# Antibody recognition of a bacterial acylphosphatase

Target, a bacterial acylphosphatase: MPTVHYIIAGTVQGVGFRRFVMLNAQRLGLRGFVANLEDGTVECVAQGDMDTISELEMLLRQGPHHSDVTSITCTDVDNSRTYTQFRII

Starting antibody Fv, numbered sequentially along each chain: VH: QVQLLESGAELARPGASVKLSCKASGYNFGLYWMQWVRQRPGQGLEWIGAILPFFDLIRYSQKFKGKATLTADTSSSTASMQLSSLASEDSAVYYCARISFSKDYWGQGTSVTVSS VL: DIQMTQSPSSLSASLGGKVTITCKANQDIGKFLAWYQHKPGKGPRLLIYYSSRLASGISSRFSGSGSGRDYSFSISNLEPEDAATYYCLQLYSPVYTFGGGTKLEIK

Co-folded model of the target and the binder:
């Protein structure tokens, strides 16, 4: 199952970004997680259909009120780990 | 069976305001961006702005800041656009649309005519 | 706002032929680029999304390619109903931008 790892930089913590990501990923039927990292970035792992993962990526750039995404680093993950839901951690 | 049904044609005088509406059905209205696009006679498509009701997010093209005001009413699943300080160059067909990456839904278009 | 430069602004082609239209962005847009067909009296129709993916129900005579700033759109085996105006749209930014359009006439 396709899995993509994102690191999102910018004004992305303390602005409701993780909730924005979680609700959109759940609506799209994606699995994985979103988390704040100590360096001020947000980590997002999305697992599911690649077309749907691409839709989530587009939404990551849009972000919620008061956010400002300055970069997204994307890596395909070749692993066998399976996620059963999408959650904030 | 997503449907977007726009309000009827508008005739306005210069300097007036009009409010166009777009009634959505067949999907969770608040969780998707609603877009507004216009086409003036003989001109190309212009993206005006978008609203995401659940998150209270609104985006405008720089050209339309101060011209267009977007609102939404989730209880009636209706998006609205107010156009202010109308001038002849605002005469156009205005579309609402849900532009959802791989699948789009478009209203039928609303004609606005500004004449003295 | 991201600027999209679409060319040509108009073109004429023969039935059964092939045409290519281009869009250039003033920055990298990461393949978040769609192509639309627009005919008078109808709403725009999505043909291609994510630079090269064919929308549901759209003929494989339509194709797209490109990455970074430079994108192309082609129609092969031209048919009379392909006469329309075609637009690119970038969806990379929260503020979307259409290209200027290409009016296609079929001779």
């Amino acid at each position: 199952m396709p899995t993509v790892h994102y690191i999102i930089a910018g004004t992305v913590q303390g602005v409701g970004f993780r909730r924005f990501v979680m609700l959109n990923a759940q609506r799209l039927g994606l699995r994985g997680f979103v988390a704040n990292l100590e360096d001020g970035t947000v980590e997002c792992v999305a697992q599911g259909d690649m077309d749907t993962i691409s839709e989530l990526e587009m939404l990551l750039r849009q972000g919620p009120h008061h956010s400002d995404v300055t970069s997204i680093t994307c890596t395909d993950v070749d692993n066998s780990r399976t996620y059963t839901q999408f959650r904030i951690i | 069976q997503v449907q977007l049904l726009e309000s009827g044609a508008e005739l306005a005088r210069p300097g007036a305001s009009v409010k166009l509406s777009c009634k959505a059905s067949g999907y969770n209205f608040g969780l998707y961006w609603m877009q507004w696009v216009r086409q003036r006679p003989g001109q190309g498509l212009e993206w005006i702005g978008a609203i995401l009701p659940f998150f209270d997010l609104i985006r405008y093209s720089q050209k339309f800041k101060g011209k267009a005001t977007l609102t939404a009413d989730t209880s009636s699943s209706t998006a609205s656009m107010q156009l202010s300080s109308l001038a002849s160059e605002d005469s156009a067909v205005y579309y609402c649309a849900r532009i959802s990456f791989s699948k789009d839904y478009w209203g039928q278009g609303t004609s606005v005519t500004v004449s003295s | 706002d991201i600027q999209m430069t679409q060319s040509p602004s108009s073109l004429s082609a023969s039935l059964g032929g092939k045409v290519t239209i281009t869009c250039k962005a003033n920055q990298d847009i990461g393949k978040f680029l769609a192509w639309y067909q627009h005919k008078p009296g109808k709403g725009p129709r999505l043909l291609i999304y994510y630079s090269s993916r064919l929308a549901s129900g759209i003929s494989s005579r339509f194709s797209g390619s490109g990455s970074g700033r430079d994108y192309s759109f082609s129609i092969s085996n031209l048919e009379p109903e392909d006469a329309a105006t075609y637009y690119c749209l970038q969806l990379y930014s929260p503020v979307y931008t259409f290209g200027g359009g290409t009016k296609l006439e079929i001779k």

Every structure and binding outcome here is predicted by computation, and none has been measured.

## Step 1. VH L57P

VH Leu57, in CDR-H2, rests against Pro64 and His65 in a loop of the target. Compared with the starting design, the first reference, L57P is predicted to be worse, and by a wide margin.

The variant has no reliable modelled pose. Proline lacks a backbone NH and restricts the chain, so it may distort CDR-H2 as well as remove leucine's contacts.

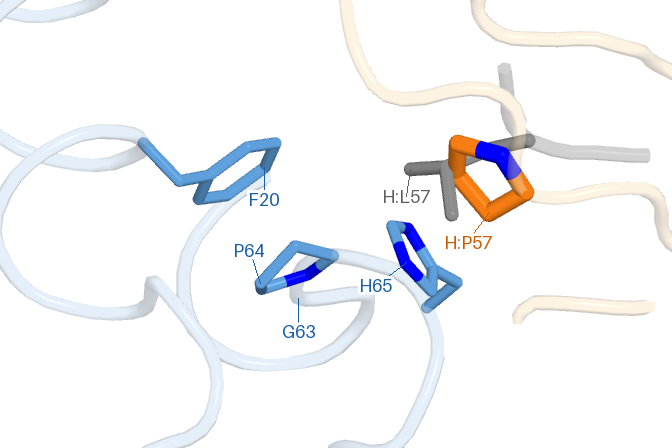
Close-up of VH L57P near target Phe20, Pro64 and His65, with the old side chain in gray, the new one in orange and target residues in blue. Here and below, any dashes link polar atoms that lie close in one sampled model; the discussion ignores those that don't recur across predictions.

## Step 2. VL F32Y

VL Phe32, in CDR-L1, lies against the target's helical Glu57 and Met58. Against this target, F32Y makes for an essentially unchanged binder in the prediction.

Tyrosine keeps both contacts and adds a hydrogen bond to the backbone of target Ser54, while VH Leu31 loses its packing against target Arg27. The new bond may only repay the cost of taking the hydroxyl out of water. The reference stands.

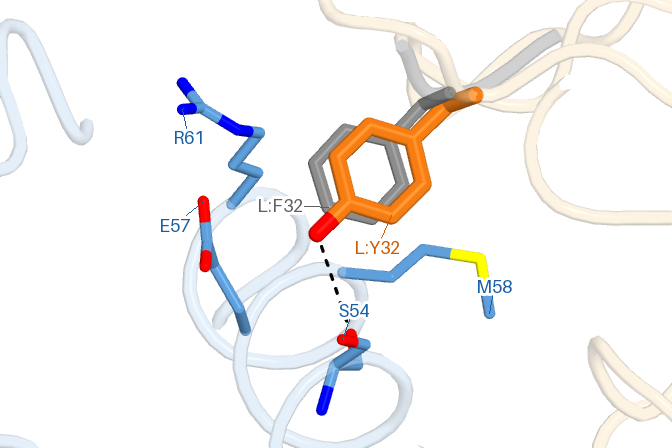
Close-up of VL F32Y with target Ser54, Glu57, Met58 and Arg61.

## Step 3. VL P94E

VL Pro94, in CDR-L3, touches target Gln62. According to the structural model, P94E sharply decreases binding.

No dependable pose emerges, so the cause is uncertain. Proline may hold CDR-L3 in a useful shape that the flexible, charged glutamate cannot maintain. The substitution is dropped.

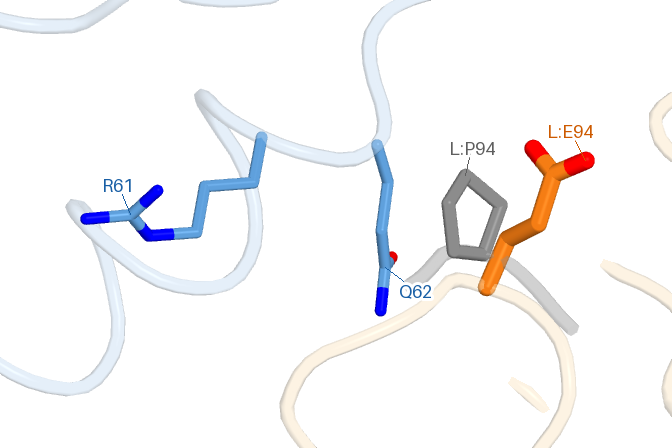
Close-up of VL P94E with target Arg61 and Gln62.

## Step 4. VH Y32R

VH Tyr32, in CDR-H1, packs against target Arg27. The complex bearing Y32R is predicted to be much looser than that of the reference, which is retained.

The model cannot place this variant with confidence. An aromatic ring is a good partner for an arginine side chain, whereas a second arginine would bring like charges together, a plausible source of the loss.

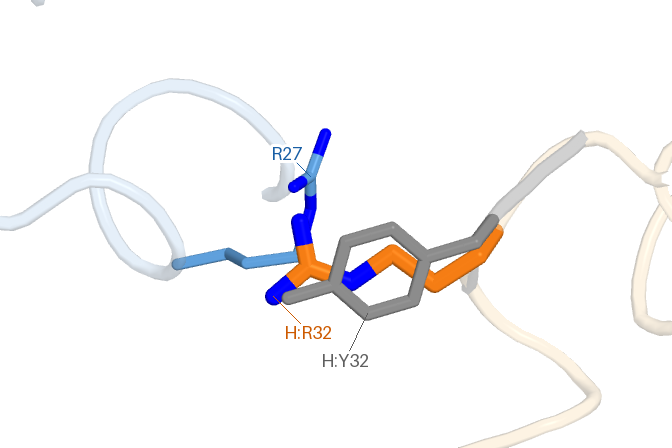
Close-up of VH Y32R beside target Arg27, with the variant laid onto the earlier design's pose.

## Step 5. VH Y32F/L57Q

This step takes the hydroxyl from VH Tyr32, beside target Arg27, and puts a polar amide in place of VH Leu57, beside target Pro64 and His65. In brief, the forecast for the pair is far worse.

Again the pose is unresolved. Glutamine may suit the nonpolar contact poorly, or the tyrosine hydroxyl may matter, but the effects cannot be separated. Neither substitution is kept.

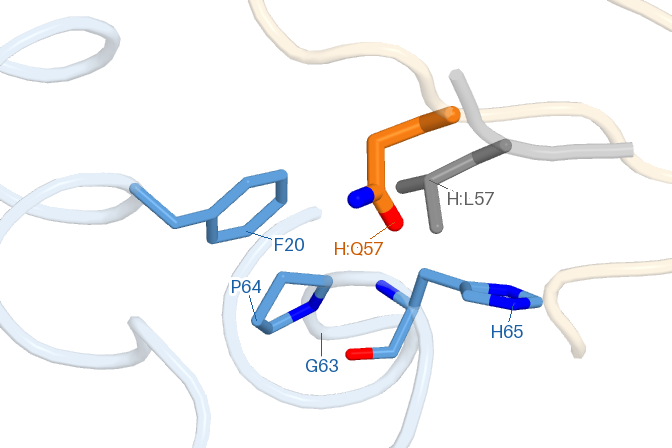
Close-up of VH L57Q with target Phe20, Gly63, Pro64 and His65.

## Step 6. VH L52F

VH Leu52, in CDR-H2, only grazes Phe20 on a target helix. L52F makes for a much better predicted binder.

The phenyl ring packs against both Phe20 and Asn24 of the target, probably filling space that leucine leaves open. Its neighbours gain too: VH Phe55 reaches target Arg19, and VH Leu57 reaches target Phe20. Packing is lost between VH Leu31 and target Arg27 and between VL Pro94 and target Gln62, but the fuller hydrophobic cluster appears to outweigh this. The variant becomes the reference.

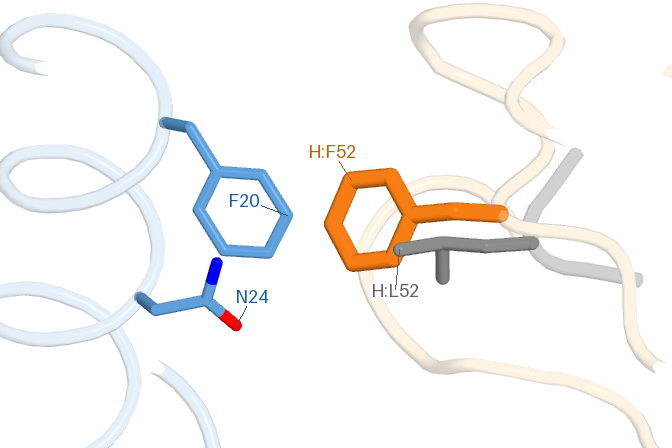
Close-up of VH L52F with target Phe20 and Asn24.

## Step 7. VH L57I and VL Y96W

VH Leu57 now touches target Phe20, Pro64 and His65, while VL Tyr96, in CDR-L3, packs against target Gln62 and hydrogen bonds to it. According to the model, L57I/Y96W increases binding.

VH Ile57 keeps all of leucine's partners. VL Trp96 gives up the hydrogen bond and only brushes target Met58 and Gln62. Elsewhere, VH Arg59 gains a hydrogen bond to the backbone of target Gln62, and VH Phe54 loses contact with target Arg19. Branched isoleucine might steady CDR-H2, but the contacts do not clearly explain the gain, and neither substitution can claim it alone. Both enter the reference.

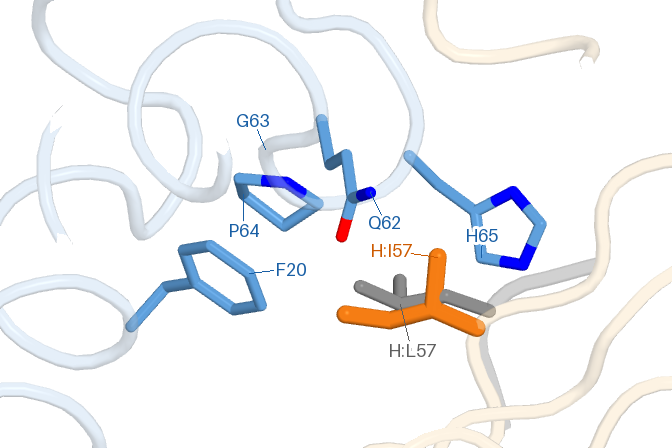
Close-up of VH L57I with target Phe20, Gln62, Pro64 and His65.

## Step 8. VL R53K

VL Arg53, in CDR-L2, forms a salt bridge with target Asp51. The complex bearing R53K is likely no different in predicted strength from the reference.

Lysine preserves the bridge, suggesting that either positive side chain can serve here. The reference keeps arginine.

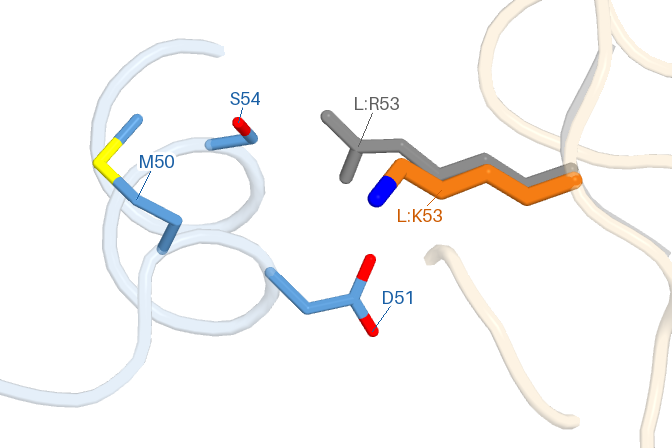
Close-up of VL R53K with target Met50, Asp51 and Ser54.

## Step 9. VH W33Y/S100E

VH Trp33, in CDR-H1, packs against target Phe20 and Gln62 and hydrogen bonds to the latter. VH Ser100, in CDR-H3, makes only glancing contact with target Glu55. In a word, the prediction for W33Y/S100E is worse.

VH Tyr33 retains its packing and hydrogen bond with Gln62 but trades Phe20 for target Leu59. VH Glu100 brings a negative charge close to target Glu55. Repulsion is a reasonable suspect, although this pair alone cannot establish it. The reference is unchanged.

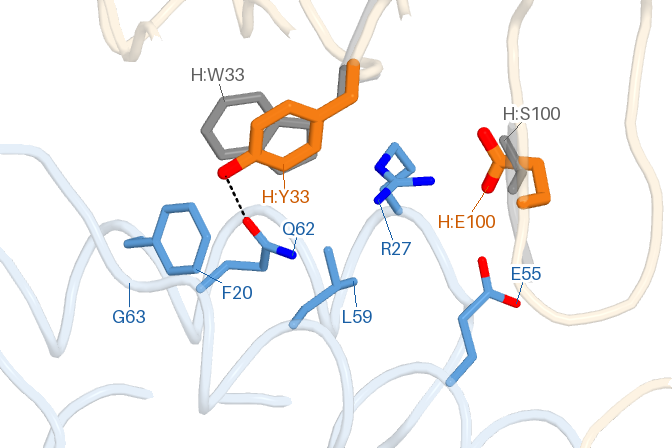
Close-up of VH W33Y/S100E with target Phe20, Glu55, Leu59 and Gln62.

## Step 10. VH L31I/F101L

VH Leu31, in CDR-H1, hydrogen bonds through its backbone to target Arg27, and VH Phe101, in CDR-H3, covers target Ser54, Glu55 and Met58. L31I/F101L makes for a binder of about the same predicted strength.

VH Ile31 keeps the backbone bond and adds packing against target Leu23 and Arg27, and VH Phe52 also reaches Leu23. The smaller VH Leu101 holds Ser54 and Glu55 but loses Met58. Gains and losses may cancel, or both substitutions may matter little. Neither is carried forward.

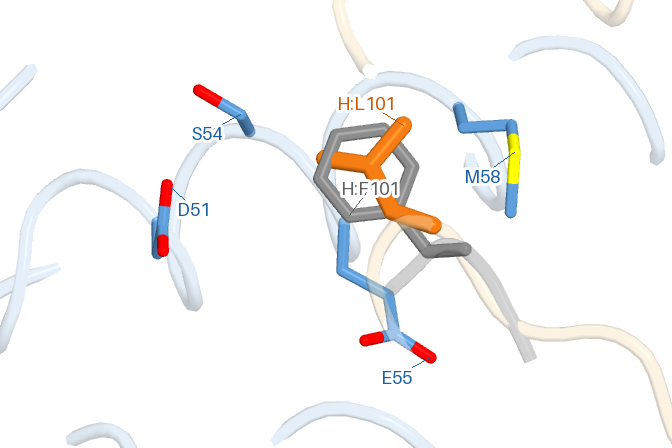
Close-up of VH F101L with target Asp51, Ser54, Glu55 and Met58.

## Step 11. VH W33Y

VH Trp33, which touches target Phe20 and hydrogen bonds to target Gln62, is now replaced on its own. According to the model, W33Y leaves binding essentially unaffected.

Tyrosine packs against target Leu59 and Gln62, this time without the hydrogen bond. Either aromatic ring seems to fill the site adequately, and the bond appears dispensable. Tryptophan stays.

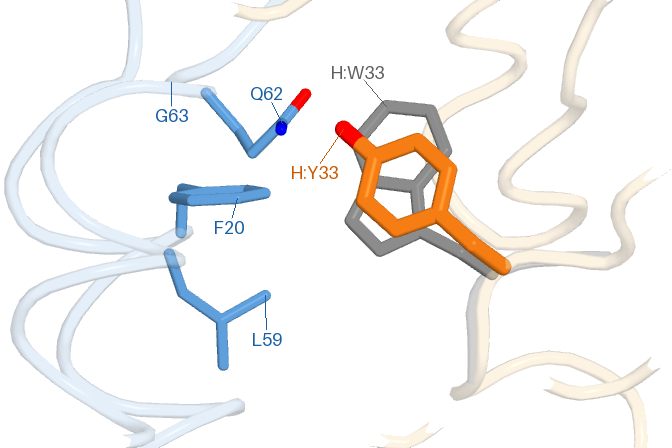
Close-up of VH W33Y with target Phe20, Leu59, Gln62 and Gly63.

## Step 12. VH S100E

VH Ser100, at the edge of contact with target Glu55, is likewise replaced alone. The complex bearing S100E is predicted to be looser than that of the reference.

The two carboxylates again lie close together, and a new contact between VH Phe52 and target Leu23 does not compensate. Since W33Y alone is neutral, S100E probably accounts for the loss in step 9, most plausibly through charge repulsion. Serine is retained.

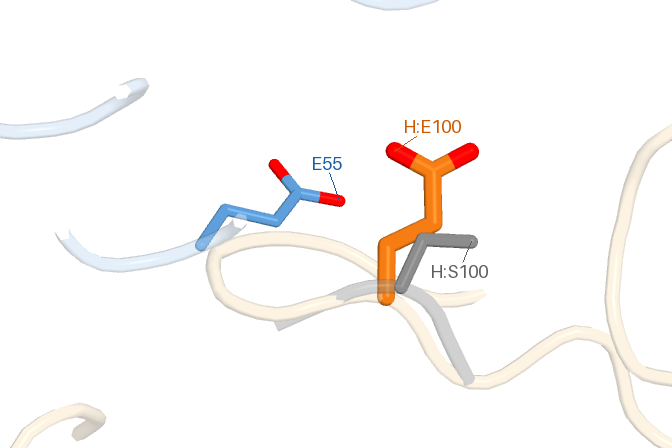
Close-up of VH S100E with target Glu55.

## Step 13. VL Y49R

VL Tyr49, a framework residue, both packs against target Asp51 and hydrogen bonds to it. Put briefly, the computed verdict on Y49R is far worse.

Although its charge is complementary, arginine scarcely reaches Asp51. The tyrosine's ring contact and hydrogen bond are thus lost with no salt bridge in return, and VL Arg53 already supplies a positive partner for that aspartate. Opposite charge seems of little use without suitable geometry. The reference stands.

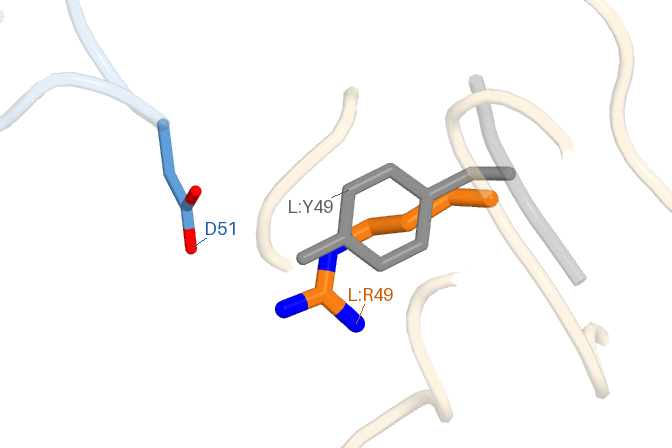
Close-up of VL Y49R with target Asp51.

## Step 14. VH K103R

VH Lys103, in CDR-H3, has no persistent contact with the target. K103R makes for an effectively unchanged binder in the model.

Arginine forms no lasting contact either, and conserving the charge away from the interface presumably disturbs little. Lysine stays.

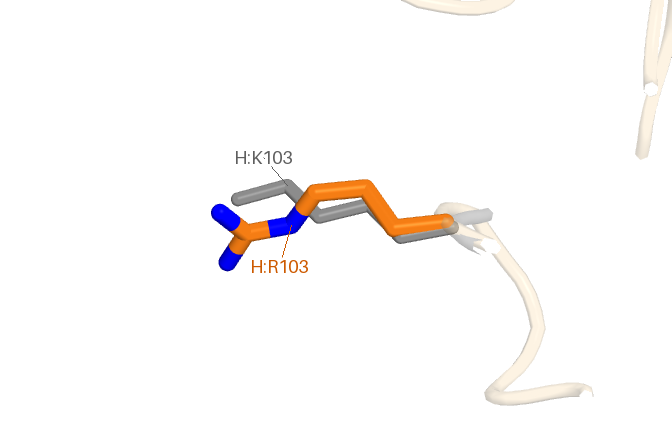
Close-up of VH K103R, with no target residue near enough to be drawn.

## Step 15. VL Y49W

VL Tyr49, the packing and hydrogen-bonding partner of target Asp51, is exchanged for a larger aromatic residue. According to the model, Y49W decreases binding.

Tryptophan packs against target Asp51 and Ser54 but loses the hydrogen bond. Nearby, VH Ser102 gains a hydrogen bond to target Glu55 and VL Trp96 settles against target Met58, while VH Phe101 loses Ser54. Together with step 13, this suggests that both ring and hydroxyl matter, since keeping a ring softens the loss without preventing it. Tyrosine is retained.

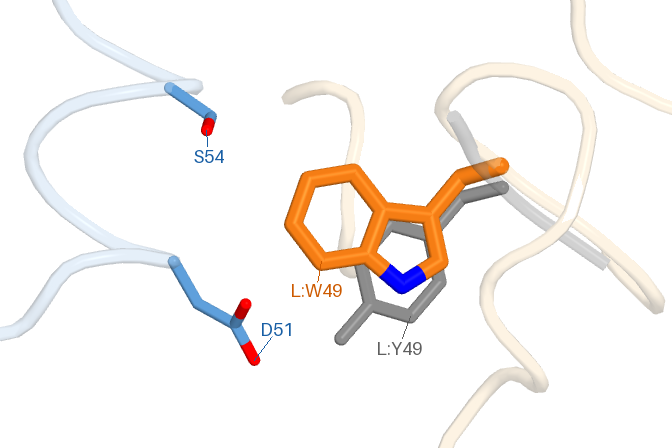
Close-up of VL Y49W with target Asp51 and Ser54.

## Step 16. VH F52L and VL R53K

VH Phe52 lies against target Phe20 and Asn24, and VL Arg53 pairs with target Asp51. The complex bearing F52L/R53K is predicted to be much looser than that of the reference.

VL Lys53 maintains the salt bridge, but VH Leu52 once more only skims Phe20. Because R53K alone is neutral, the loss most likely comes from removing the phenyl ring, mirroring step 6. The pair is discarded.

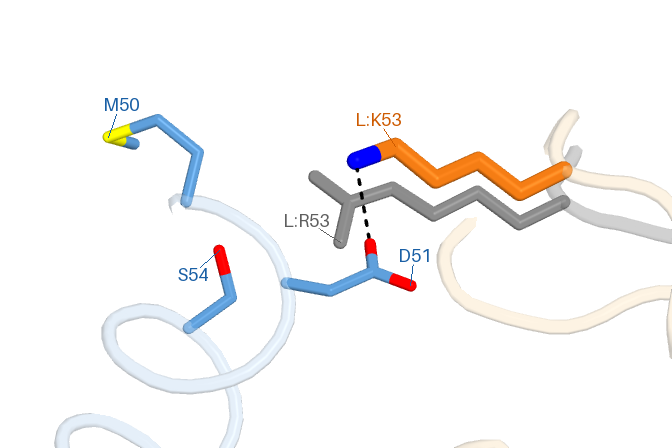
Close-up of VL R53K with target Met50, Asp51 and Ser54.

## Step 17. VL Y92L

VL Tyr92, in CDR-L3, packs against target Arg61. Summed up, the prediction for Y92L is far worse.

Leucine still touches Arg61, so the contacts alone do not explain the drop. An aromatic face can attract a positive guanidinium group in a way that an aliphatic side chain cannot, which may be the difference. The reference keeps tyrosine.

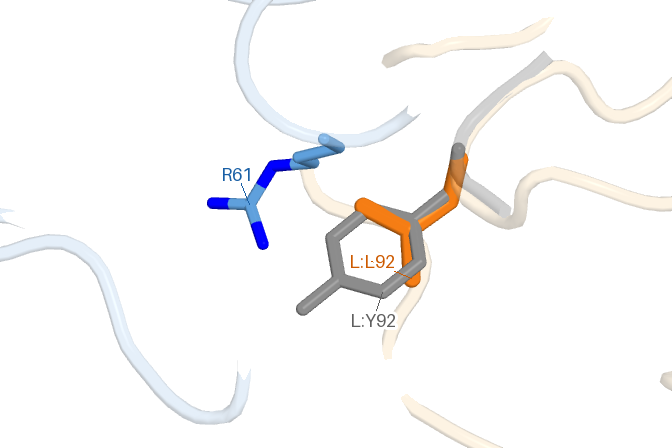
Close-up of VL Y92L with target Arg61.

## The resulting design

The best design is the reference from step 7, carrying VH L52F/L57I and VL Y96W. It has a confidently modelled interface and is predicted to bind far better than the starting antibody.

Final sequences: VH: QVQLLESGAELARPGASVKLSCKASGYNFGLYWMQWVRQRPGQGLEWIGAIFPFFDIIRYSQKFKGKATLTADTSSSTASMQLSSLASEDSAVYYCARISFSKDYWGQGTSVTVSS VL: DIQMTQSPSSLSASLGGKVTITCKANQDIGKFLAWYQHKPGKGPRLLIYYSSRLASGISSRFSGSGSGRDYSFSISNLEPEDAATYYCLQLYSPVWTFGGGTKLEIK

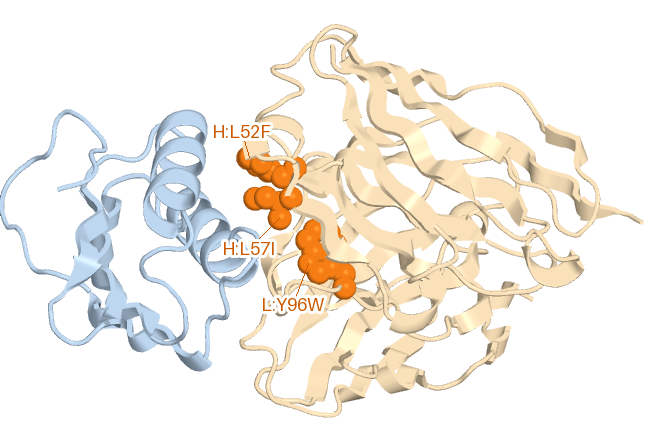
The whole final complex, with the target in pale blue, the binder in pale orange and side chains that differ from the start as orange spheres.

## What the target asks of a binder

The predictions favor hydrophobic coverage of the target helix bearing Phe20, Leu23 and Asn24. Phenylalanine at VH 52 gives the clearest gain, alongside VH Phe54 and Phe55 and either tryptophan or tyrosine at VH 33. Isoleucine or leucine at VH 57 bridges target Phe20 and the Pro64–His65 loop. That loop is also held by hydrogen bonds from VH Arg59 and the backbone of VH Asp56 and Ile58. VL Trp96 is supported only in combination with VH Ile57.

The target's Arg27 and Arg61 appear to prefer aromatic partners, supplied by VH Tyr32 and VL Tyr92. Target Asp51 is best served, among the variants modelled, by tyrosine at VL 49 with arginine or lysine at VL 53. Around target Met58, VH Phe101, VL Leu91 and either phenylalanine or tyrosine at VL 32 provide nonpolar cover.

The predictions argue against like charges facing each other, as with arginine at VH 32 or glutamate at VH 100. They also disfavor proline at VH 57, glutamate in place of VL Pro94, arginine or tryptophan at VL 49, and leucine in place of the rings at VH 52 and VL 92.